# Designing a minibinder for a YolD-like protein

This site on a YolD-like family protein from Bacillaceae poses a problem of mixed chemistry. Aromatic, aliphatic and methionine side chains lie among acids and lysines, spread over helices, strands and loops, so a binder must cover greasy surface while accommodating charges of both signs.

Target sequence: MKDRGIMKWMPAFIQPEQMKMMKEAQADYYKLEKPVLDEHEIEEINSTILEAIEFTQEVTVTYFENGSFKPCMGYIHFLDQYNKHIRVMDKFEEVHRIKFEDIINVQII

Starting binder, 70 residues with two helices: GEEEEEEEEYAMRLIRRFARRFRRAQRELARRAGTGSPRRIERLRRRVIVNGLFYDFNLERYLRARARRQ

Predicted structure:
């Protein structure tokens, strides 16, 4: 009874079996090589990073590491154009240093 | 507490957002599977992966916040 909120949201959730199968299939696909981004994708990432910094917006960052896509979520704390990385502070106040060349996607929340 | 309730609500909003984006990306990928260029298919697959990752990330966040409220 107390979990009426969860049952209310069950239709909105993705089935665990579907999510697991998708993760395994896509992870195996990308374990062999890092995706190659075109100039448009790279420019979109750059523009999104700069906007998120200017307006202090929380972002999702997806990056390639050790043969798979990795998630990071937080605020871009610093953009180091000389050393070519961003620093993202997550909700636990941990700072993640992500090389620009490893970034696959950035989304403002 | 009040912080856990806010985090729970925020995580649930993001779960819904990423679930919608995930499903939309899957539908688009399926729709283009016989006709899309290899690069378009690759970008759509990437979109599916990205939105699935953040759906899962926020689902875990939601469950942790809810467990703390117990």
């Amino acid at each position: 009874m107390k979990d009426r909120g969860i049952m209310k949201w069950m239709p909105a959730f993705i089935q665990p079996e579907q999510m697991k199968m998708m993760k395994e299939a896509q992870a195996d696909y990308y374990k062999l090589e890092k995706p190659v981004l075109d100039e448009h994708e790279i420019e979109e990432i750059n523009s999104t990073i700069l906007e998120a910094i200017e307006f202090t917006q929380e972002v999702t960052v997806t990056y390639f590491e050790n043969g798979s896509f990795k998630p990071c979520m937080g605020y871009i704390h610093f953009l180091d154009q000389y050393n070519k990385h961003i620093r993202v502070m997550d909700k636990f106040e941990e700072v993640h240093r992500i090389k620009f060349e490893d970034i696959i996607n950035v989304q403002i929340i | 507490g009040e912080e856990e309730e806010e985090e729970e609500e925020y995580a649930m909003r993001l779960i819904r957002r990423f679930a919608r984006r995930f499903r939309r990306a899957q539908r688009e990928l399926a729709r283009r599977a016989g006709t899309g260029s290899p690069r378009r298919i690759e970008r759509l697959r990437r979109r599916v992966i990205v939105n699935g990752l953040f759906y899962d990330f926020n689902l875990e966040r939601y469950l942790r916040a809810r467990a703390r409220r117990q």

All structures and binding changes here come from a computational model, not from measurement. Each trial mutates the template, the best design so far, which changes only when a mutation improves on it.

Trial 1. Computationally, the binder carrying L to V at position 53 binds less favorably than the template. This helix 2 leucine rests against target F69, whereas valine meets target P71 instead. The shorter side chain probably cannot reach the aromatic ring.

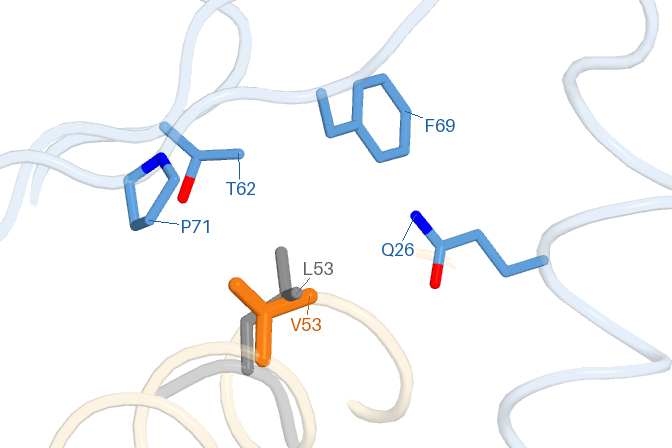
L to V at position 53, with the old side chain gray, the new one orange, and target residues including F69 and P71 blue. The close-ups each come from a single predicted structure, whose polar contacts are dashed; only those that persist from model to model count as bonds in the text.

Trial 2. According to the structural model, I to A at position 49 leaves binding essentially unaffected. In helix 2, isoleucine touches target Q26, Y30 and F69, while alanine sits against Y29 and Y30. New hydrogen bonds from binder R17 and R21 to the target backbone may offset the lost bulk.

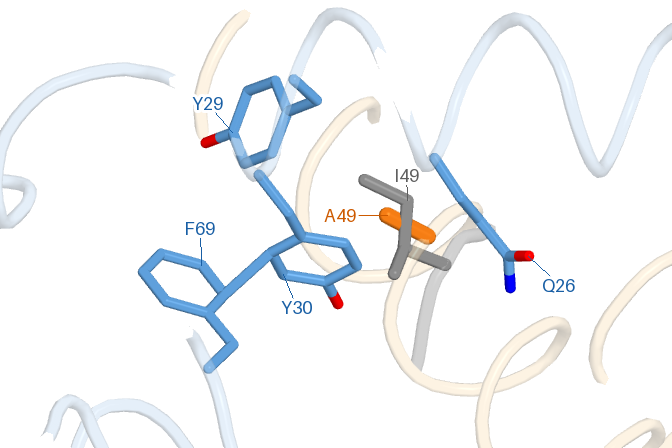
I to A at position 49, with target Q26, Y29, Y30 and F69.

Trial 3. Upon mutation of R to F at position 46, the complex is predicted to form less readily. This helix 2 arginine lies against target P35, F69 and I104 and forms a salt bridge with E41. Phenylalanine contacts target F69, I104 and N105 but gives up P35 and the salt bridge, suggesting that a ring cannot replace arginine's reach and charge.

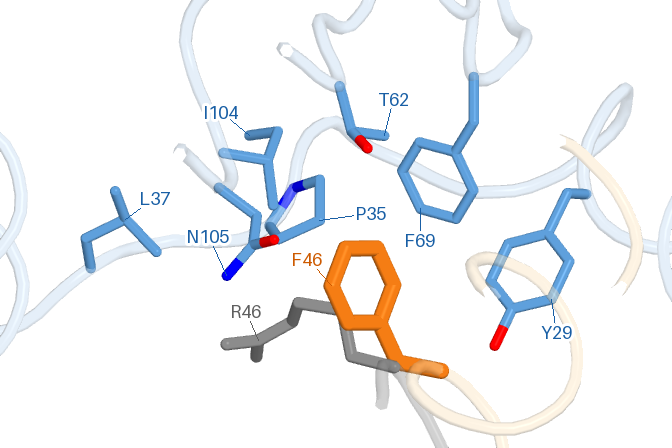
R to F at position 46, with target P35, F69, I104 and N105.

Trial 4. The binder carrying F to V at position 22 is computed to bind comparably to the template. This helix 1 position loses target M19 but keeps I14 and M22, so a smaller hydrophobic group apparently suffices.

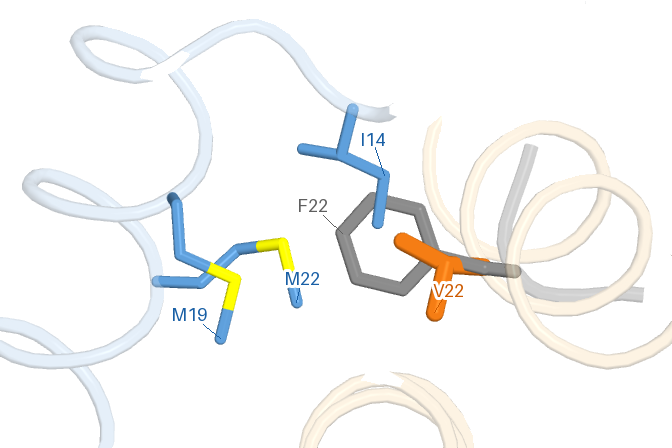
F to V at position 22, with target I14, M19 and M22.

Trial 5. In the model, I to R at position 49 leaves binding about the same. Arginine keeps target F69 and releases Q26 and Y30, while binder V48 picks up target Q26. Together with alanine, this suggests a position tolerant of very different side chains.

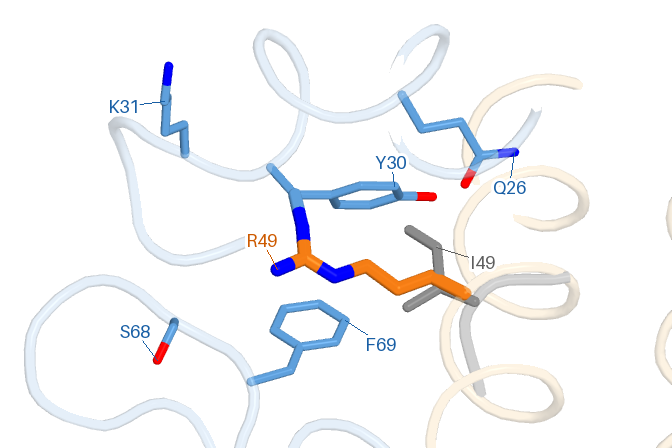
I to R at position 49, with target Q26, Y30 and F69.

Trial 6. With M to R at position 12, the modelled complex forms about as readily. Methionine in helix 1 leans on target F13, and arginine finds no stable partner, so that hydrophobic contact seems dispensable.

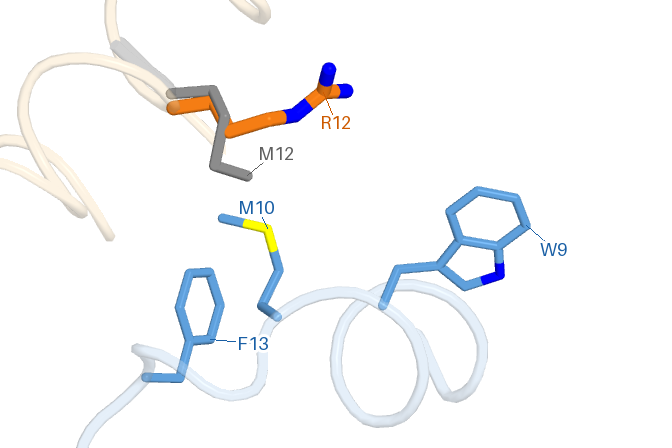
M to R at position 12, with target W9, M10 and F13.

Trial 7. Computationally, the binder with N to F at position 51 binds much like the template. Both side chains only graze target Q107 from helix 2, so the ring presumably finds little surface to cover.

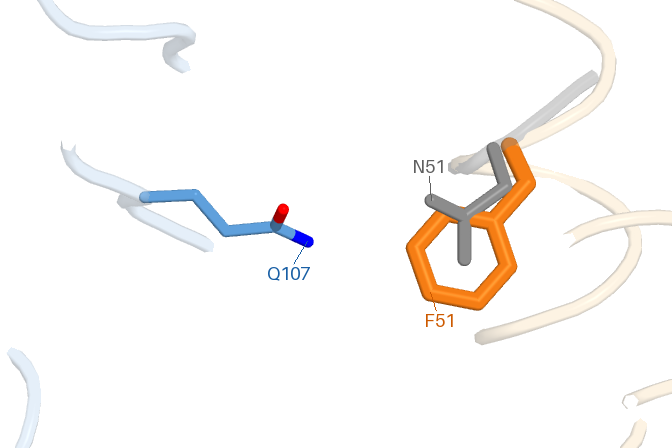
N to F at position 51, with target Q107.

Trial 8. According to the model, R to K at position 45 has little effect on binding. The helix 2 arginine skims target Q26, Y29 and Y30. Lysine preserves the charge and settles against target Y29, with no evident net benefit.

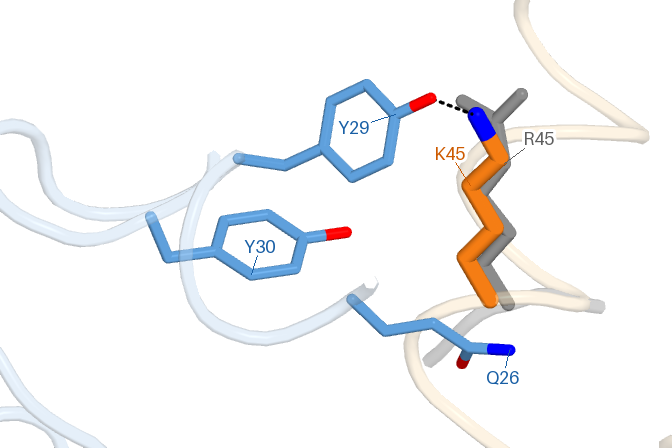
R to K at position 45, with target Q26, Y29 and Y30.

Trial 9. After Y to V at position 55, the complex is expected to form about as readily. This helix 2 tyrosine contacts target F13, I14 and M19 and hydrogen-bonds to the I14 backbone. Valine touches target I14 and M22 without that bond. New packing elsewhere, including binder I15 against target I14, may compensate.

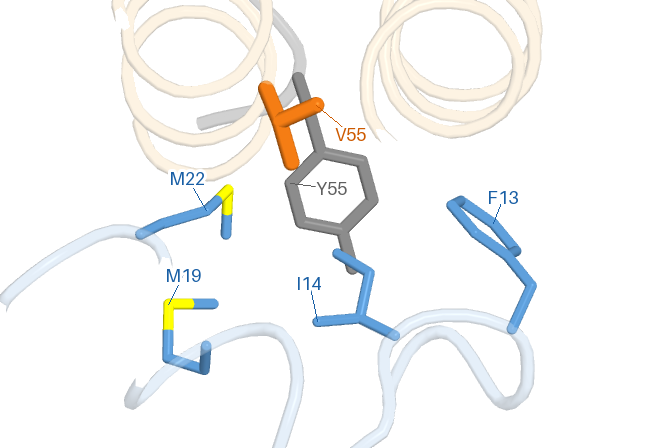
Y to V at position 55, with target F13, I14, M19 and M22.

Trial 10. The binder carrying R to K at position 46 is predicted to bind less favorably than the template. Lysine retains the salt bridge to target E41 and contact with I104, but loses P35 and F69. Charge alone therefore seems insufficient. Both lysine and phenylalanine lose target P35, and each reproduces only part of what arginine does.

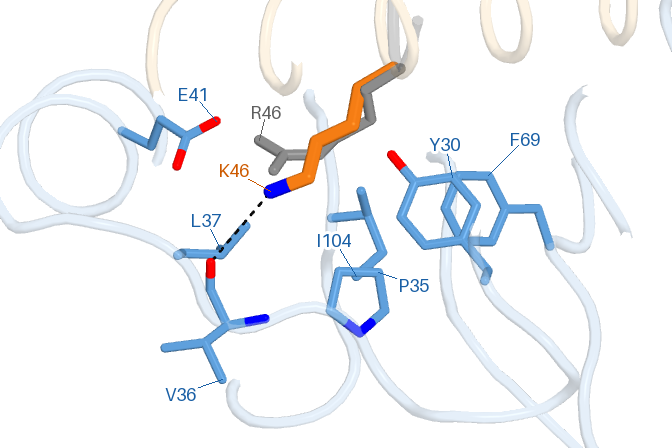
R to K at position 46, with target P35, E41, F69 and I104.

Trial 11. In the structural model, R to K at position 16 leaves binding largely unchanged. Arginine in helix 1 lies against target W9, while lysine merely brushes A12, implying that the tryptophan contact contributes little.

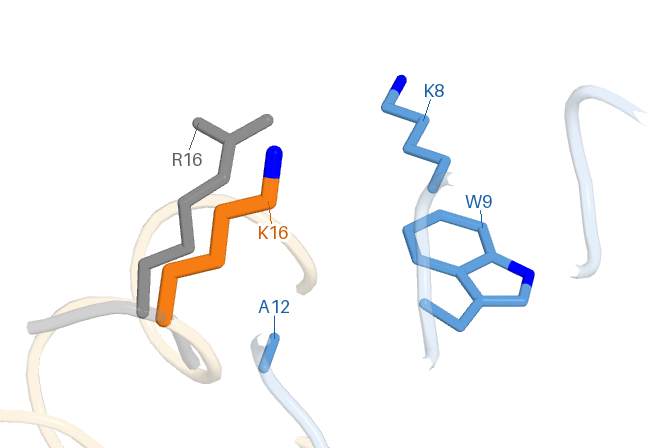
R to K at position 16, with target K8, W9 and A12.

Trial 12. Upon mutation of L to R at position 14, the modelled complex forms far less readily. The helix 1 leucine touches target I109. Arginine keeps that contact and adds target M73 and a salt bridge to E58, so the contacts do not explain the large loss. One possibility is the cost of partly burying a charge among hydrophobic groups.

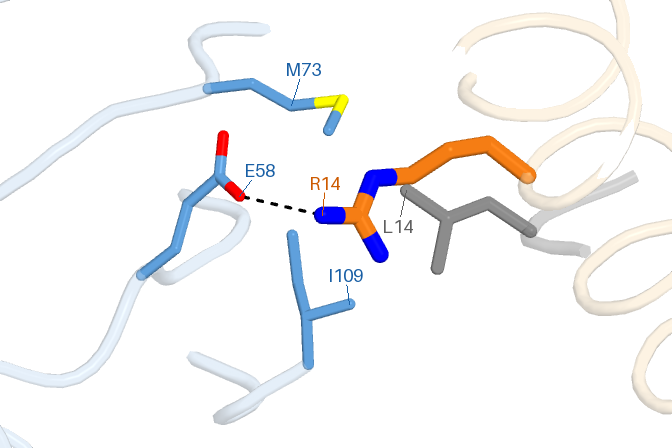
L to R at position 14, with target E58, M73 and I109.

Trial 13. Computationally, the binder carrying R to V at position 64 binds comparably to the template. Neither side chain holds a lasting target contact from this spot late in helix 2, which probably explains the indifference.

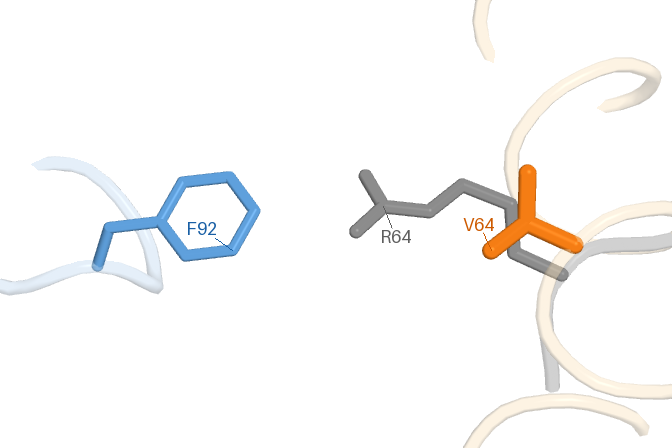
R to V at position 64, with target F92.

Trial 14. According to the model, N to R at position 58 sharply decreases binding. The helix 2 asparagine scarcely reaches target M73. Arginine presses against it and brings positive charge near target K91, while binder F54 and F57 both lose M73. Repulsion and displaced aromatic packing are plausible causes.

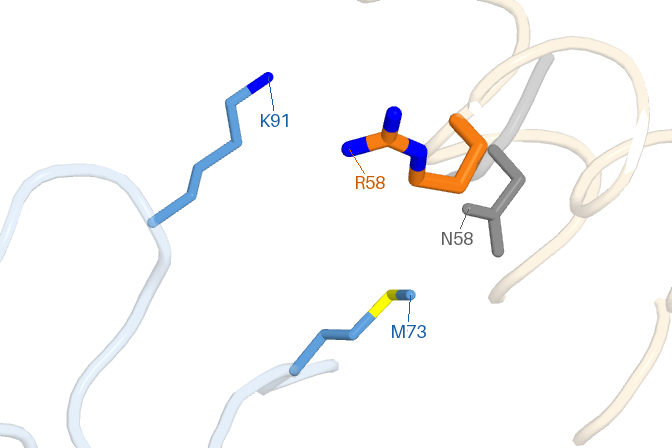
N to R at position 58, with target M73 and K91.

Trial 15. With F to L at position 54, the complex is predicted to form about as readily. From helix 2, phenylalanine spans target T60, V61, P71, C72 and M73, whereas leucine keeps only T60. Gains nearby may compensate, as binder V50 reaches target F69 and binder N51 hydrogen-bonds to target Q107.

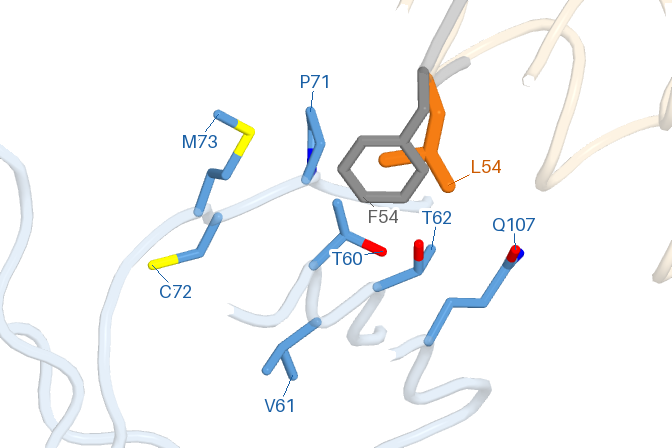
F to L at position 54, with target T60, V61, P71, C72 and M73.

Trial 16. The binder carrying A to E at position 19 is computed to bind about as well as the template. This helix 1 position trades target I14 for F13. Binder R23 and Y55 lose hydrogen bonds to the target backbone at A12 and I14, respectively, suggesting that this loop accepts several arrangements.

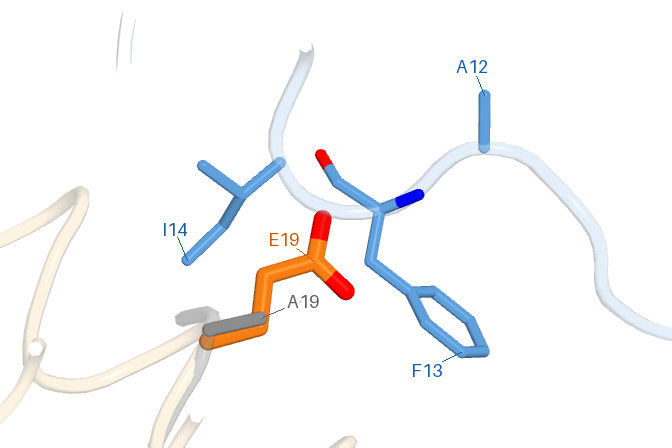
A to E at position 19, with target A12, F13 and I14.

Trial 17. In the model, I to P at position 49 greatly decreases binding. The variant cannot be placed reliably on the target, so the fate of the contacts with target Q26, Y30 and F69 is unknown. Since alanine and arginine are tolerated here, the likely problem is the backbone: proline lacks an amide hydrogen and may distort helix 2.

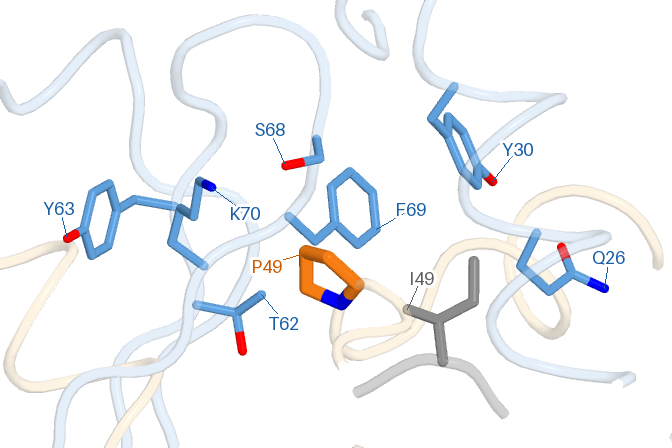
I to P at position 49, laid onto the template's pose, with target Q26, Y30 and F69.

Trial 18. Upon mutation of V to I at position 50, the complex is predicted to form more readily. Valine in helix 2 sits against target T62 and N105. Isoleucine keeps both and extends to target F69, so its extra carbon probably fills space beside the ring. This variant becomes the template.

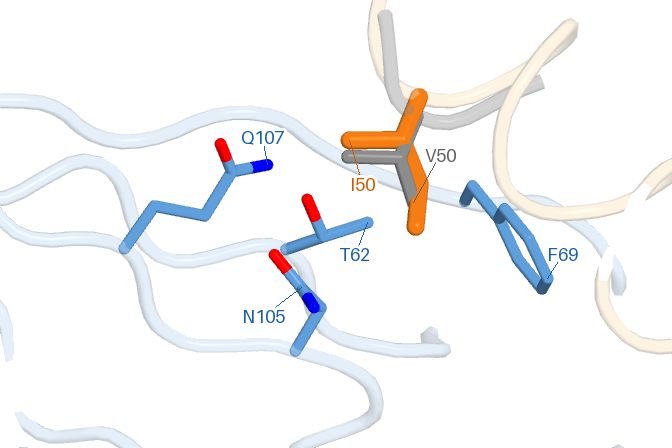
V to I at position 50, with target T62, F69 and N105.

Trial 19. Computationally, the binder carrying F to Y at position 18 binds more favorably than the new template. In that template, the helix 1 phenylalanine only grazes target T60, and tyrosine lightly touches T60 and I109, which hardly explains the gain. The effect may be indirect, since binder E42 and R45 gain hydrogen bonds to target Y30 and Q26, respectively, although other contacts are lost. The mutation is kept.

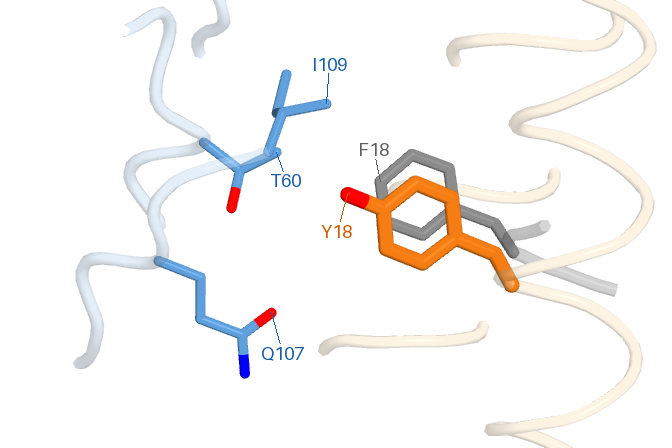
F to Y at position 18, with target T60, Q107 and I109.

The best design overall combines V to I at position 50 with F to Y at position 18. It is predicted to bind far better than the starting binder, and its interface is modelled with confidence.

Final sequence: GEEEEEEEEYAMRLIRRYARRFRRAQRELARRAGTGSPRRIERLRRRVIINGLFYDFNLERYLRARARRQ

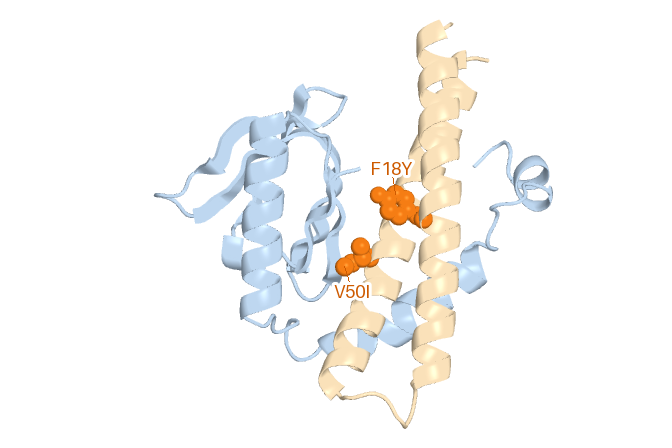
The final complex, with the target pale blue, the binder pale orange, and the mutated side chains Y18 and I50 as orange spheres.

The predictions favor a binder whose helix 2 covers the target surface around T62, F69 and P71, with isoleucine at position 50 and leucine at position 53, each preferred to the shorter valine. They favor arginine at position 46, pairing with target E41 while lying against P35. In helix 1, they favor tyrosine at position 18 and retaining leucine at position 14. Binder positions 22, 49, 54 and 55 also line the interface, but individually tolerate smaller side chains. The predictions argue against proline at position 49, arginine at position 14 despite its salt bridge, and arginine at position 58, beside the positive charge of target K91.